Side-chain edits in a minibinder against an ant GIY-YIG domain protein

A tyrosine near the C-terminus was the most distinctive residue of this site, with the binder's first helix folded closely against it. The target was a GIY-YIG domain-containing protein from ants (Formicidae), and the binder was a 67-residue minibinder with three helices. All structures and binding outcomes here were computational estimates, and none was measured.

Target sequence: MTNVIYRLNCNDCDKSYIGQTKRHLRIRVNEHKNDVKKHESMHSVVSTHRLNNNHEFDFSSPMVLHNEKYYKKRDISEMFFIKKYKNNINLQKDTERLPDVYNGIIDLT

Starting binder: MSPKERAERQAIADKEHRDVAKMLLKEVKKMTSTLDATAFILRVIARAGMMSMVIMGDDTLEEYYAD

Modelled complex:
């Protein structure tokens, strides 16, 4: 699958990561899995969670949340799902471009 | 674009988002399926985001409709 918003669940706690990619989902998930092997300064939010907590994510079963080919809409969709699935490890500053007036509506979903 | 004009356009865009959010809240309360509600809300919010870009002078709307 390409052009998706996806969710990676931690196996060891109830936290998750919300991401998006225009590429094949497996390529992006494999990058997450292998990122811990890189220099500490290059670690992502996912790798930081894995190392700081000694936790693992379910890299074999990423959840597809939405498909959207158009980048601007996919960017909005990602922010929507970060606000929807509040128990996440994402940087909340990444959702600032989605107006806060929608927060009450997102909470109803 | 001047800082004043940008602020005026931003105020228009902010009002559009408030109006859209008000309409969405009303419609979501009528819905019985959470799957259908999520898909509908996301489509409406994405369209409002595209309209906001037009108001602010972005030209990505033309690329959007080219599909």
């Amino acid at each position: 699958m390409t052009n998706v918003i996806y969710r990676l669940n931690c196996n060891d706690c109830d936290k998750s990561y919300i991401g998006q990619t225009k590429r094949h989902l497996r390529i992006r998930v494999n990058e997450h899995k292998n990122d811990v092997k890189k220099h500490e300064s290059m670690h992502s939010v996912v790798s930081t969670h894995r190392l700081n907590n000694n936790h693992e994510f379910d890299f074999s079963s990423p959840m597809v949340l939405h498909n959207e080919k158009y980048y601007k809409k996919r960017d909005i969709s990602e922010m929507f799902f970060i606000k929807k699935y509040k128990n996440n490890i994402n940087l909340q500053k990444d959702t600032e471009r989605l107006p806060d007036v929608y927060n009450g509506i997102i909470d109803l979903t | 674009m001047s800082p004043k004009e940008r602020a005026e356009r931003q105020a228009i865009a902010d009002k559009e988002h408030r109006d859209v959010a008000k309409m969405l809240l009303k419609e979501v309360k009528k819905m019985t399926s959470t799957l259908d509600a999520t898909a509908f809300i996301l489509r409406v919010i994405a369209r409002a985001g595209m309209m906001s870009m037009v108001i602010m002078g972005d030209d990505t709307l033309e690329e959007y409709y080219a599909d």

At the start, binder helix 1 lay along that tyrosine, Tyr102, and the target's Pro99, Val101, Ile105 and Leu108. Helix 2 covered the target's Phe80 and Phe81 and ran on toward Lys72 and Lys73. Each variant was made from the current lead and compared with it, beginning with this design.

Variant 1. I41F was predicted to be neutral. In binder helix 2, Ile41 had rested against the target's Phe80 and Ile105, and the phenylalanine reached Tyr102 and Ile106 as well. The hydrophobic patch apparently had room for a ring, but the wider contact brought no net benefit, and the edit was not kept.

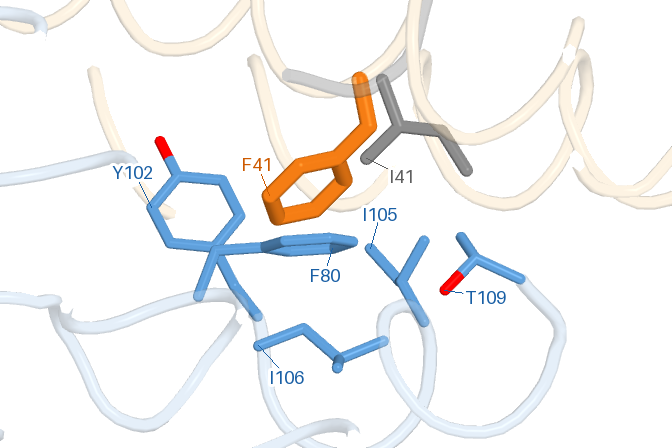
I41F, with the old side chain in gray, the new one in orange, and target residues including Phe80, Tyr102 and Ile105 in blue. Only one of the repeated predictions is pictured each time, with dashes for its possible hydrogen bonds; a bond that most other predictions lack is treated as absent in the text.

Variant 2. H17L with A46L was predicted to be severely damaging. His17 in binder helix 1 had touched the target's Pro99 and hydrogen-bonded to Tyr102, while Ala46 in helix 2 had met the target's Lys73. The variant could not be placed reliably, so its new contacts were unknown. Leucine cannot make the histidine's hydrogen bond, although either edit could have contributed.

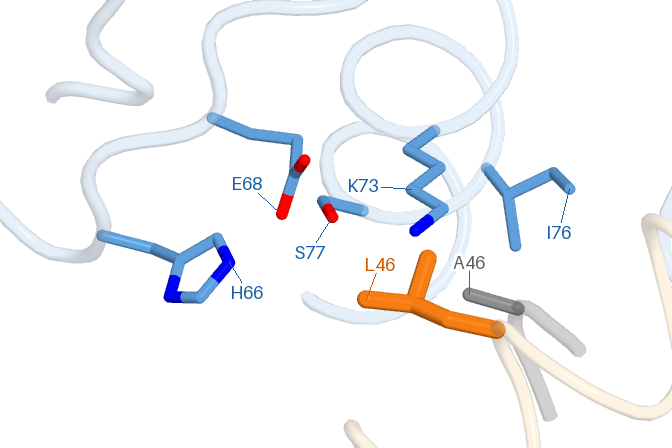
A46L near the target's Lys73, Ile76 and Ser77.

Variant 3. A21M and E63V together left predicted affinity about the same and were not carried forward. Binder Ala21 had faced the target's Val101 and Tyr102, and the flexible methionine extended to Ile105 too. In helix 3, Glu63 had only grazed the target's Tyr70, and valine found no lasting partner.

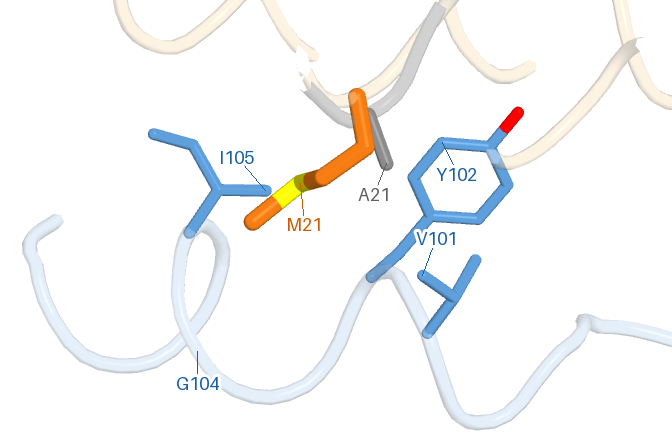
A21M beside the target's Val101, Tyr102 and Ile105.

Variant 4. With L24F, predicted affinity decreased sharply. Leu24 in binder helix 1 had nestled against the target's Tyr102 and Ile105, and no dependable model of the complex emerged with phenylalanine. Both side chains are hydrophobic, so the likely problem was the size and rigidity of the ring.

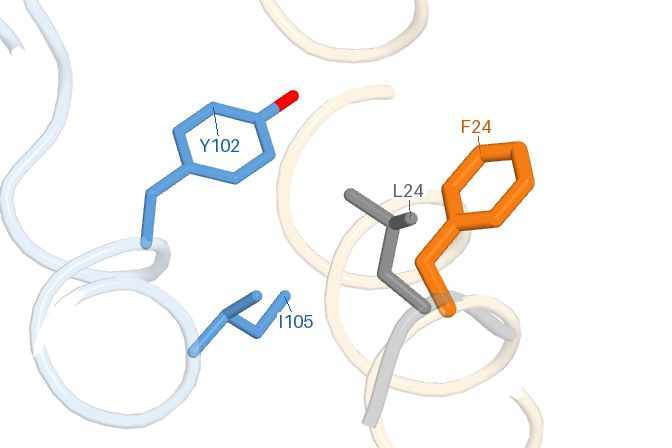
L24F with the target's Tyr102 and Ile105.

Variant 5. R18L plus L42F underperformed badly in silico. Binder Arg18 had merely brushed the target's Val101, whereas Leu42 had sat among its His66, Ser77, Phe80 and Phe81. The new binding mode was too uncertain to read. Crowding at position 42 seemed the likelier cause, but that edit was never tried alone.

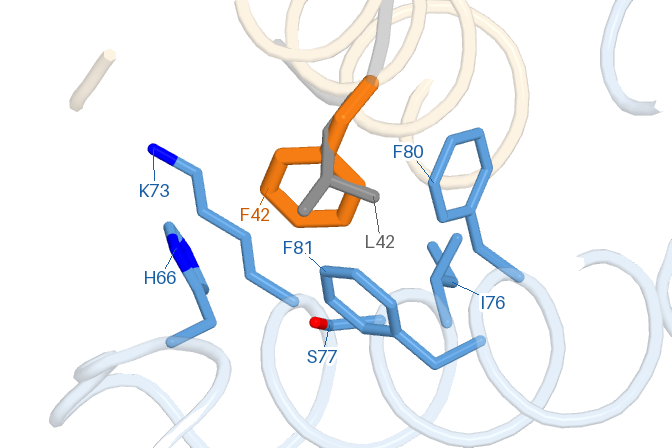
L42F among the target's His66, Ser77, Phe80 and Phe81.

Variant 6. A21I was predicted to be deleterious. Isoleucine touched the target's Val101 and Tyr102, just as alanine had, while contacts shifted elsewhere, with binder Val28 losing the target's Leu108, for example. Since methionine had been tolerated in variant 3, branching close to the backbone may have mattered more than size.

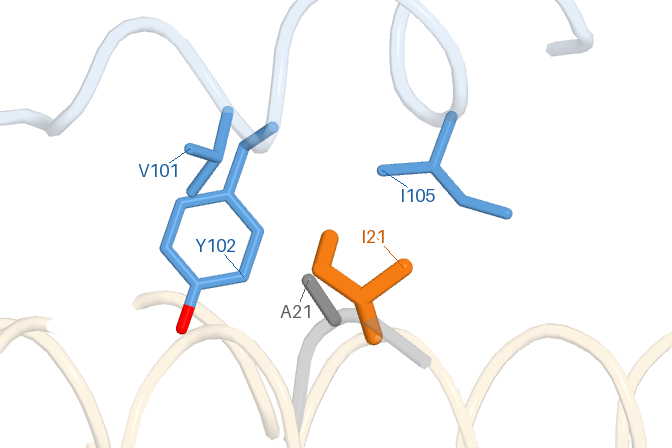
A21I facing the target's Val101, Tyr102 and Ile105.

Variant 7. H17A caused a large decrease in predicted affinity. It removed the ring that had met the target's Pro99 and hydrogen-bonded to Tyr102, and the binder no longer had a well-defined placement. Together with variant 2, this suggested that the histidine's shape and polarity helped to anchor helix 1.

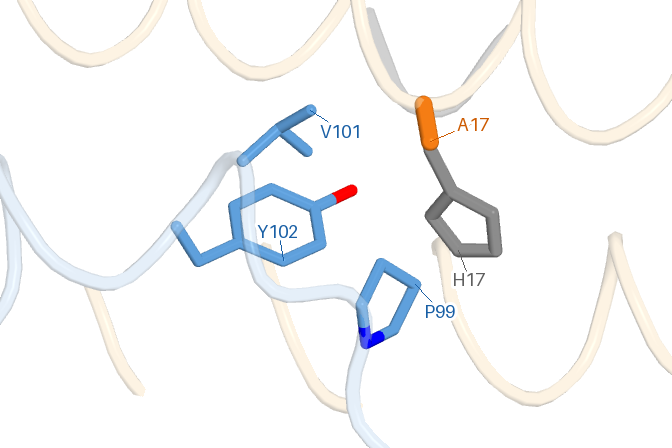
H17A next to the target's Pro99, Val101 and Tyr102.

Variant 8. Combining A21Y and L24I was predicted to be highly deleterious. Both original binder residues had contacted the target's Tyr102, and the model gave no trustworthy arrangement for their replacements. A bulky ring at 21, a beta-branched side chain at 24, or both could have disturbed the seating of helix 1.

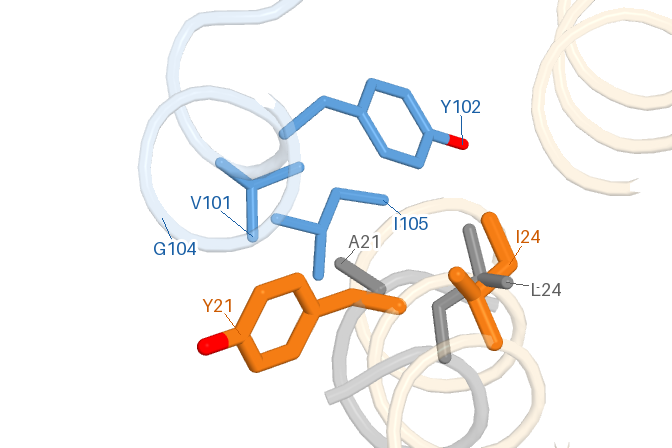
A21Y and L24I alongside the target's Val101, Tyr102 and Ile105.

Variant 9. I41V outperformed the starting design in silico by a wide margin and became the current lead. Valine kept the isoleucine's contacts with the target's Phe80 and Ile105 and added Thr109. Farther along, binder Met50 and Met53 picked up the target's Lys73 and Ile76, respectively, and binder Asp58 formed a salt bridge with Lys72. The shorter side chain may have let helix 2 settle differently, although the neutral result with phenylalanine argued against a simple size rule.

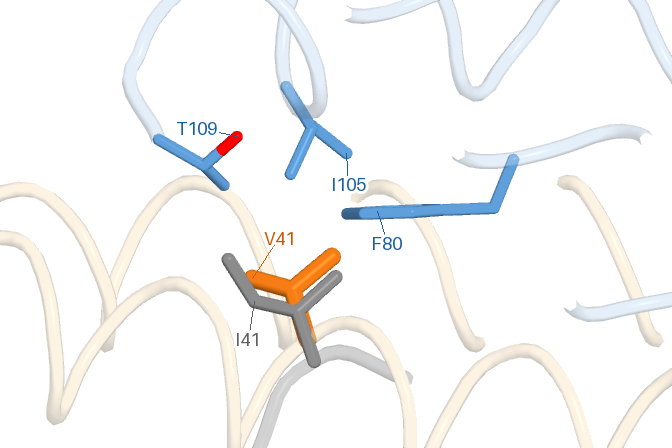
I41V with the target's Phe80, Ile105 and Thr109.

Variant 10. A48I was predicted to be tolerated, without a gain, and was not kept. Alanine and isoleucine alike only skimmed the target's Tyr102 from binder helix 2, so the extra hydrophobic surface seemed to go largely unused. Elsewhere, binder Ile45 reached the target's Leu98, while Asp58 lost its salt bridge.

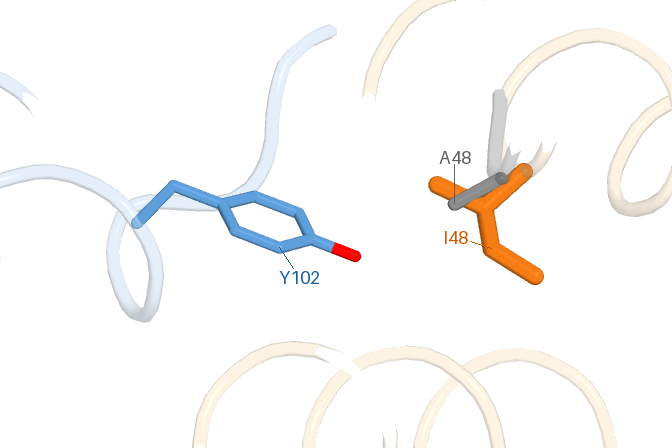
A48I near the target's Tyr102.

Variant 11. After V28I, predicted affinity was essentially unchanged, and the current lead stood. Either side chain leaned on the target's Leu108 from binder helix 1, and the added carbon found no new partner. The salt bridge from binder Asp58 again disappeared without evident cost, which suggested that it contributed little.

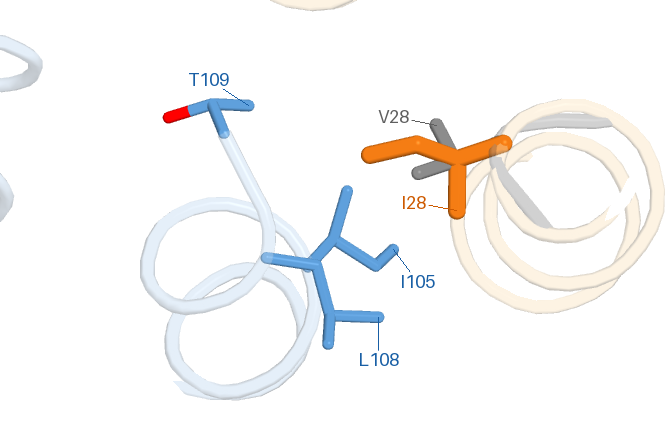
V28I beside the target's Ile105, Leu108 and Thr109.

Variant 12. T34K with A46Q was predicted to be beneficial, and both joined I41V in the current lead. Binder Lys34 touched the target's Thr109, as threonine had. Ala46 had by now only a glancing contact with the target's Ile76, but Gln46 lay against Lys73 and Ile76 and hydrogen-bonded to Ser77 and the Lys73 backbone. A glutamine's reach and amide tip suit such a partly polar surface, which offered a plausible explanation, though the two edits were not separated.

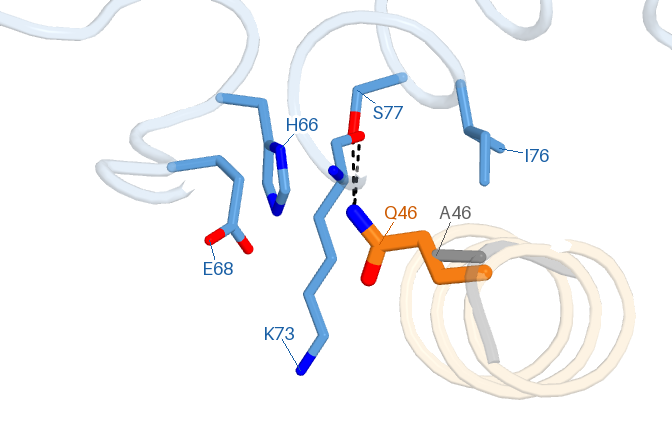
A46Q among the target's Lys73, Ile76 and Ser77.

Variant 13. R18E performed on a par with the current lead in silico and was not retained. Like arginine, glutamate made only marginal contact with the target's Val101. Tolerance of a charge reversal suggested that this helix 1 position lay outside the core of the interface.

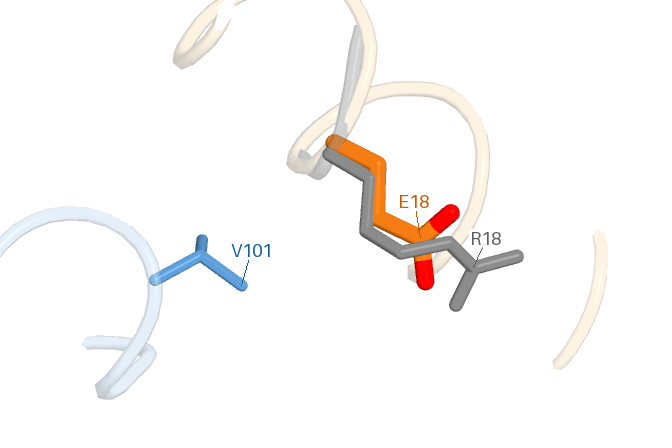
R18E near the target's Val101.

Variant 14. With D67N, predicted affinity increased, and the edit entered the current lead. The aspartate at the binder's C-terminus had held no stable contact, whereas Asn67 lay against the target's Tyr70 and made a backbone hydrogen bond with Lys73. Binder Asp59 also gained a salt bridge to the target's Lys72. Removing a negative charge near lysines would not usually help, so a repositioned tail was a more plausible reason than simple electrostatics.

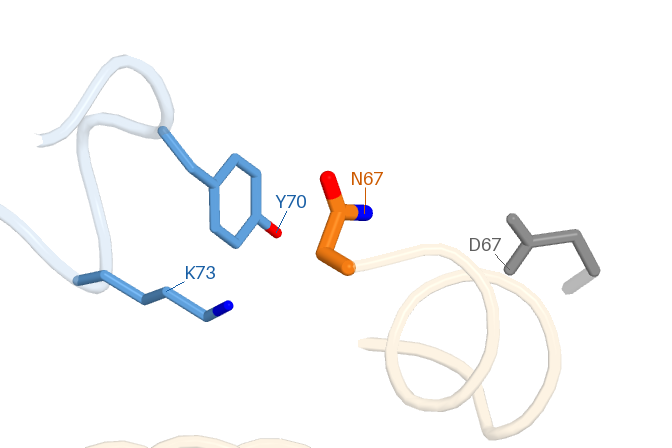
D67N by the target's Tyr70 and Lys73, with the old binder laid onto the new pose.

Variant 15. K29I and I45F were jointly predicted to be very damaging. Binder position 29 went from no consistent contact to a faint one with the target's Leu108. Ile45 had bridged the target's Phe80 and Tyr102, and phenylalanine added Ile76 and Leu98. However, neighboring Gln46 lost both its contact with Ile76 and its hydrogen bond to the Lys73 backbone. The ring may have wedged helix 2 out of place, though it was not tested alone.

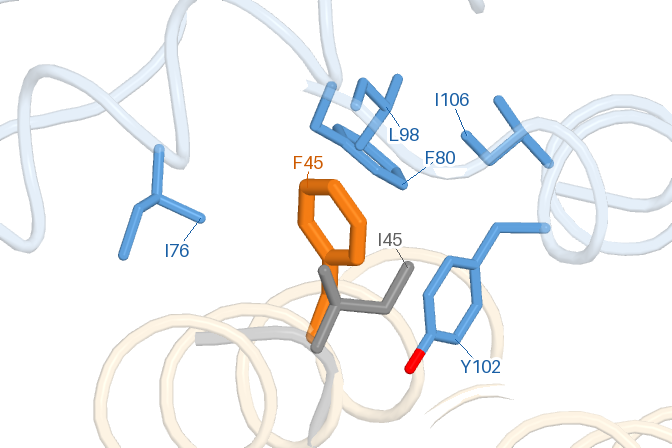
I45F among the target's Ile76, Phe80, Leu98 and Tyr102.

Variant 16. L24M with N67F underperformed the current lead in silico. Binder Met24 retained leucine's partners, the target's Tyr102 and Ile105. Phe67 touched the target's Tyr70 and Lys73 but lacked the earlier backbone hydrogen bond, and binder Ile45 slipped off the target's Phe80. Either loss could have mattered, and the cost could not be assigned to one edit.

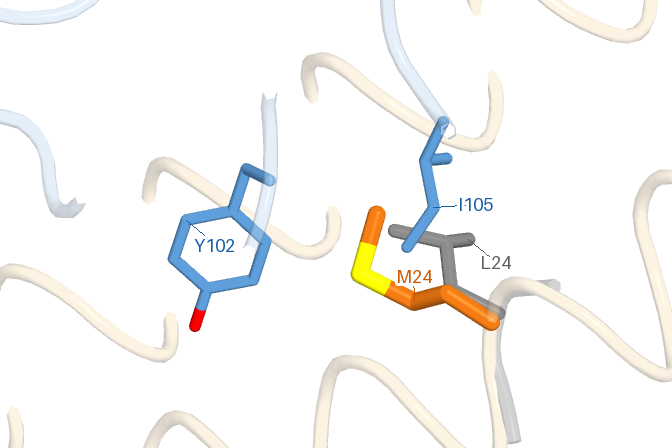
L24M against the target's Tyr102 and Ile105.

Variant 17. L42E plus R47K decreased predicted affinity, and neither was kept. Binder Glu42 stayed beside the target's Phe80 and Phe81 and gained hydrogen bonds to His66 and Ser77. Lys47, like arginine, left a positive charge near the target's Lys73, while binder Gln46 lost its bond to that residue's backbone. Burying a carboxylate beside aromatic rings may have cost more than the new bonds repaid, although R47K could have contributed.

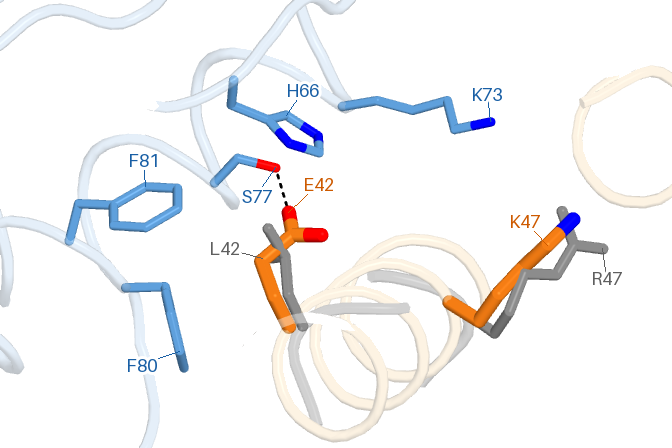
L42E and R47K with the target's His66, Lys73, Ser77, Phe80 and Phe81.

The best design overall was variant 14, which carried T34K, I41V, A46Q and D67N and far outperformed the starting design in silico.

Final binder: MSPKERAERQAIADKEHRDVAKMLLKEVKKMTSKLDATAFVLRVIQRAGMMSMVIMGDDTLEEYYAN

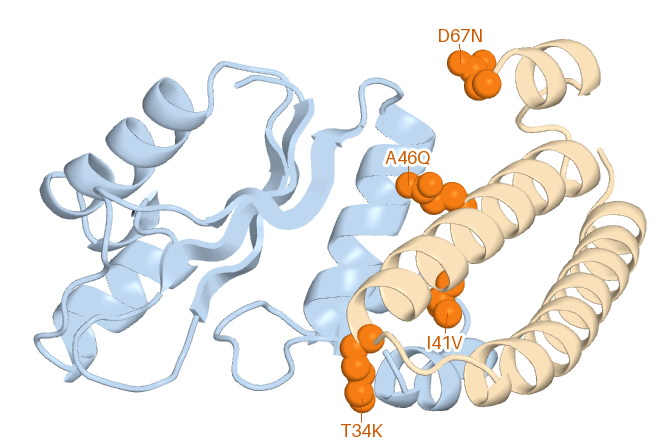
The final complex, with the target in pale blue, the binder in pale orange and the side chains that differ from the start as orange spheres.

Around the target's Tyr102 and Ile105, the predictions favored a closely fitted helix 1, with a hydrogen-bonding His17, a small Ala21 and Leu24. Over the target's Phe80, they favored aliphatic side chains on helix 2, namely Val41, Leu42 and Ile45, with valine giving the largest predicted gain. At the more polar end, near the target's Tyr70, Lys73 and Ser77, they favored the neutral amides Asn67 and Gln46, the latter tested only alongside Lys34. Binder positions 18, 28 and 48 accepted the single edits tried without benefit.

The predictions disfavored replacing binder His17, putting isoleucine at 21 or putting phenylalanine at 24. On the weaker evidence of paired edits, they also disfavored aromatic rings at 21, 42 and 45 and a charge at 42. Overall, they favored modest hydrophobic side chains in the center and well-placed hydrogen bonds at the edges over simply touching more of the target.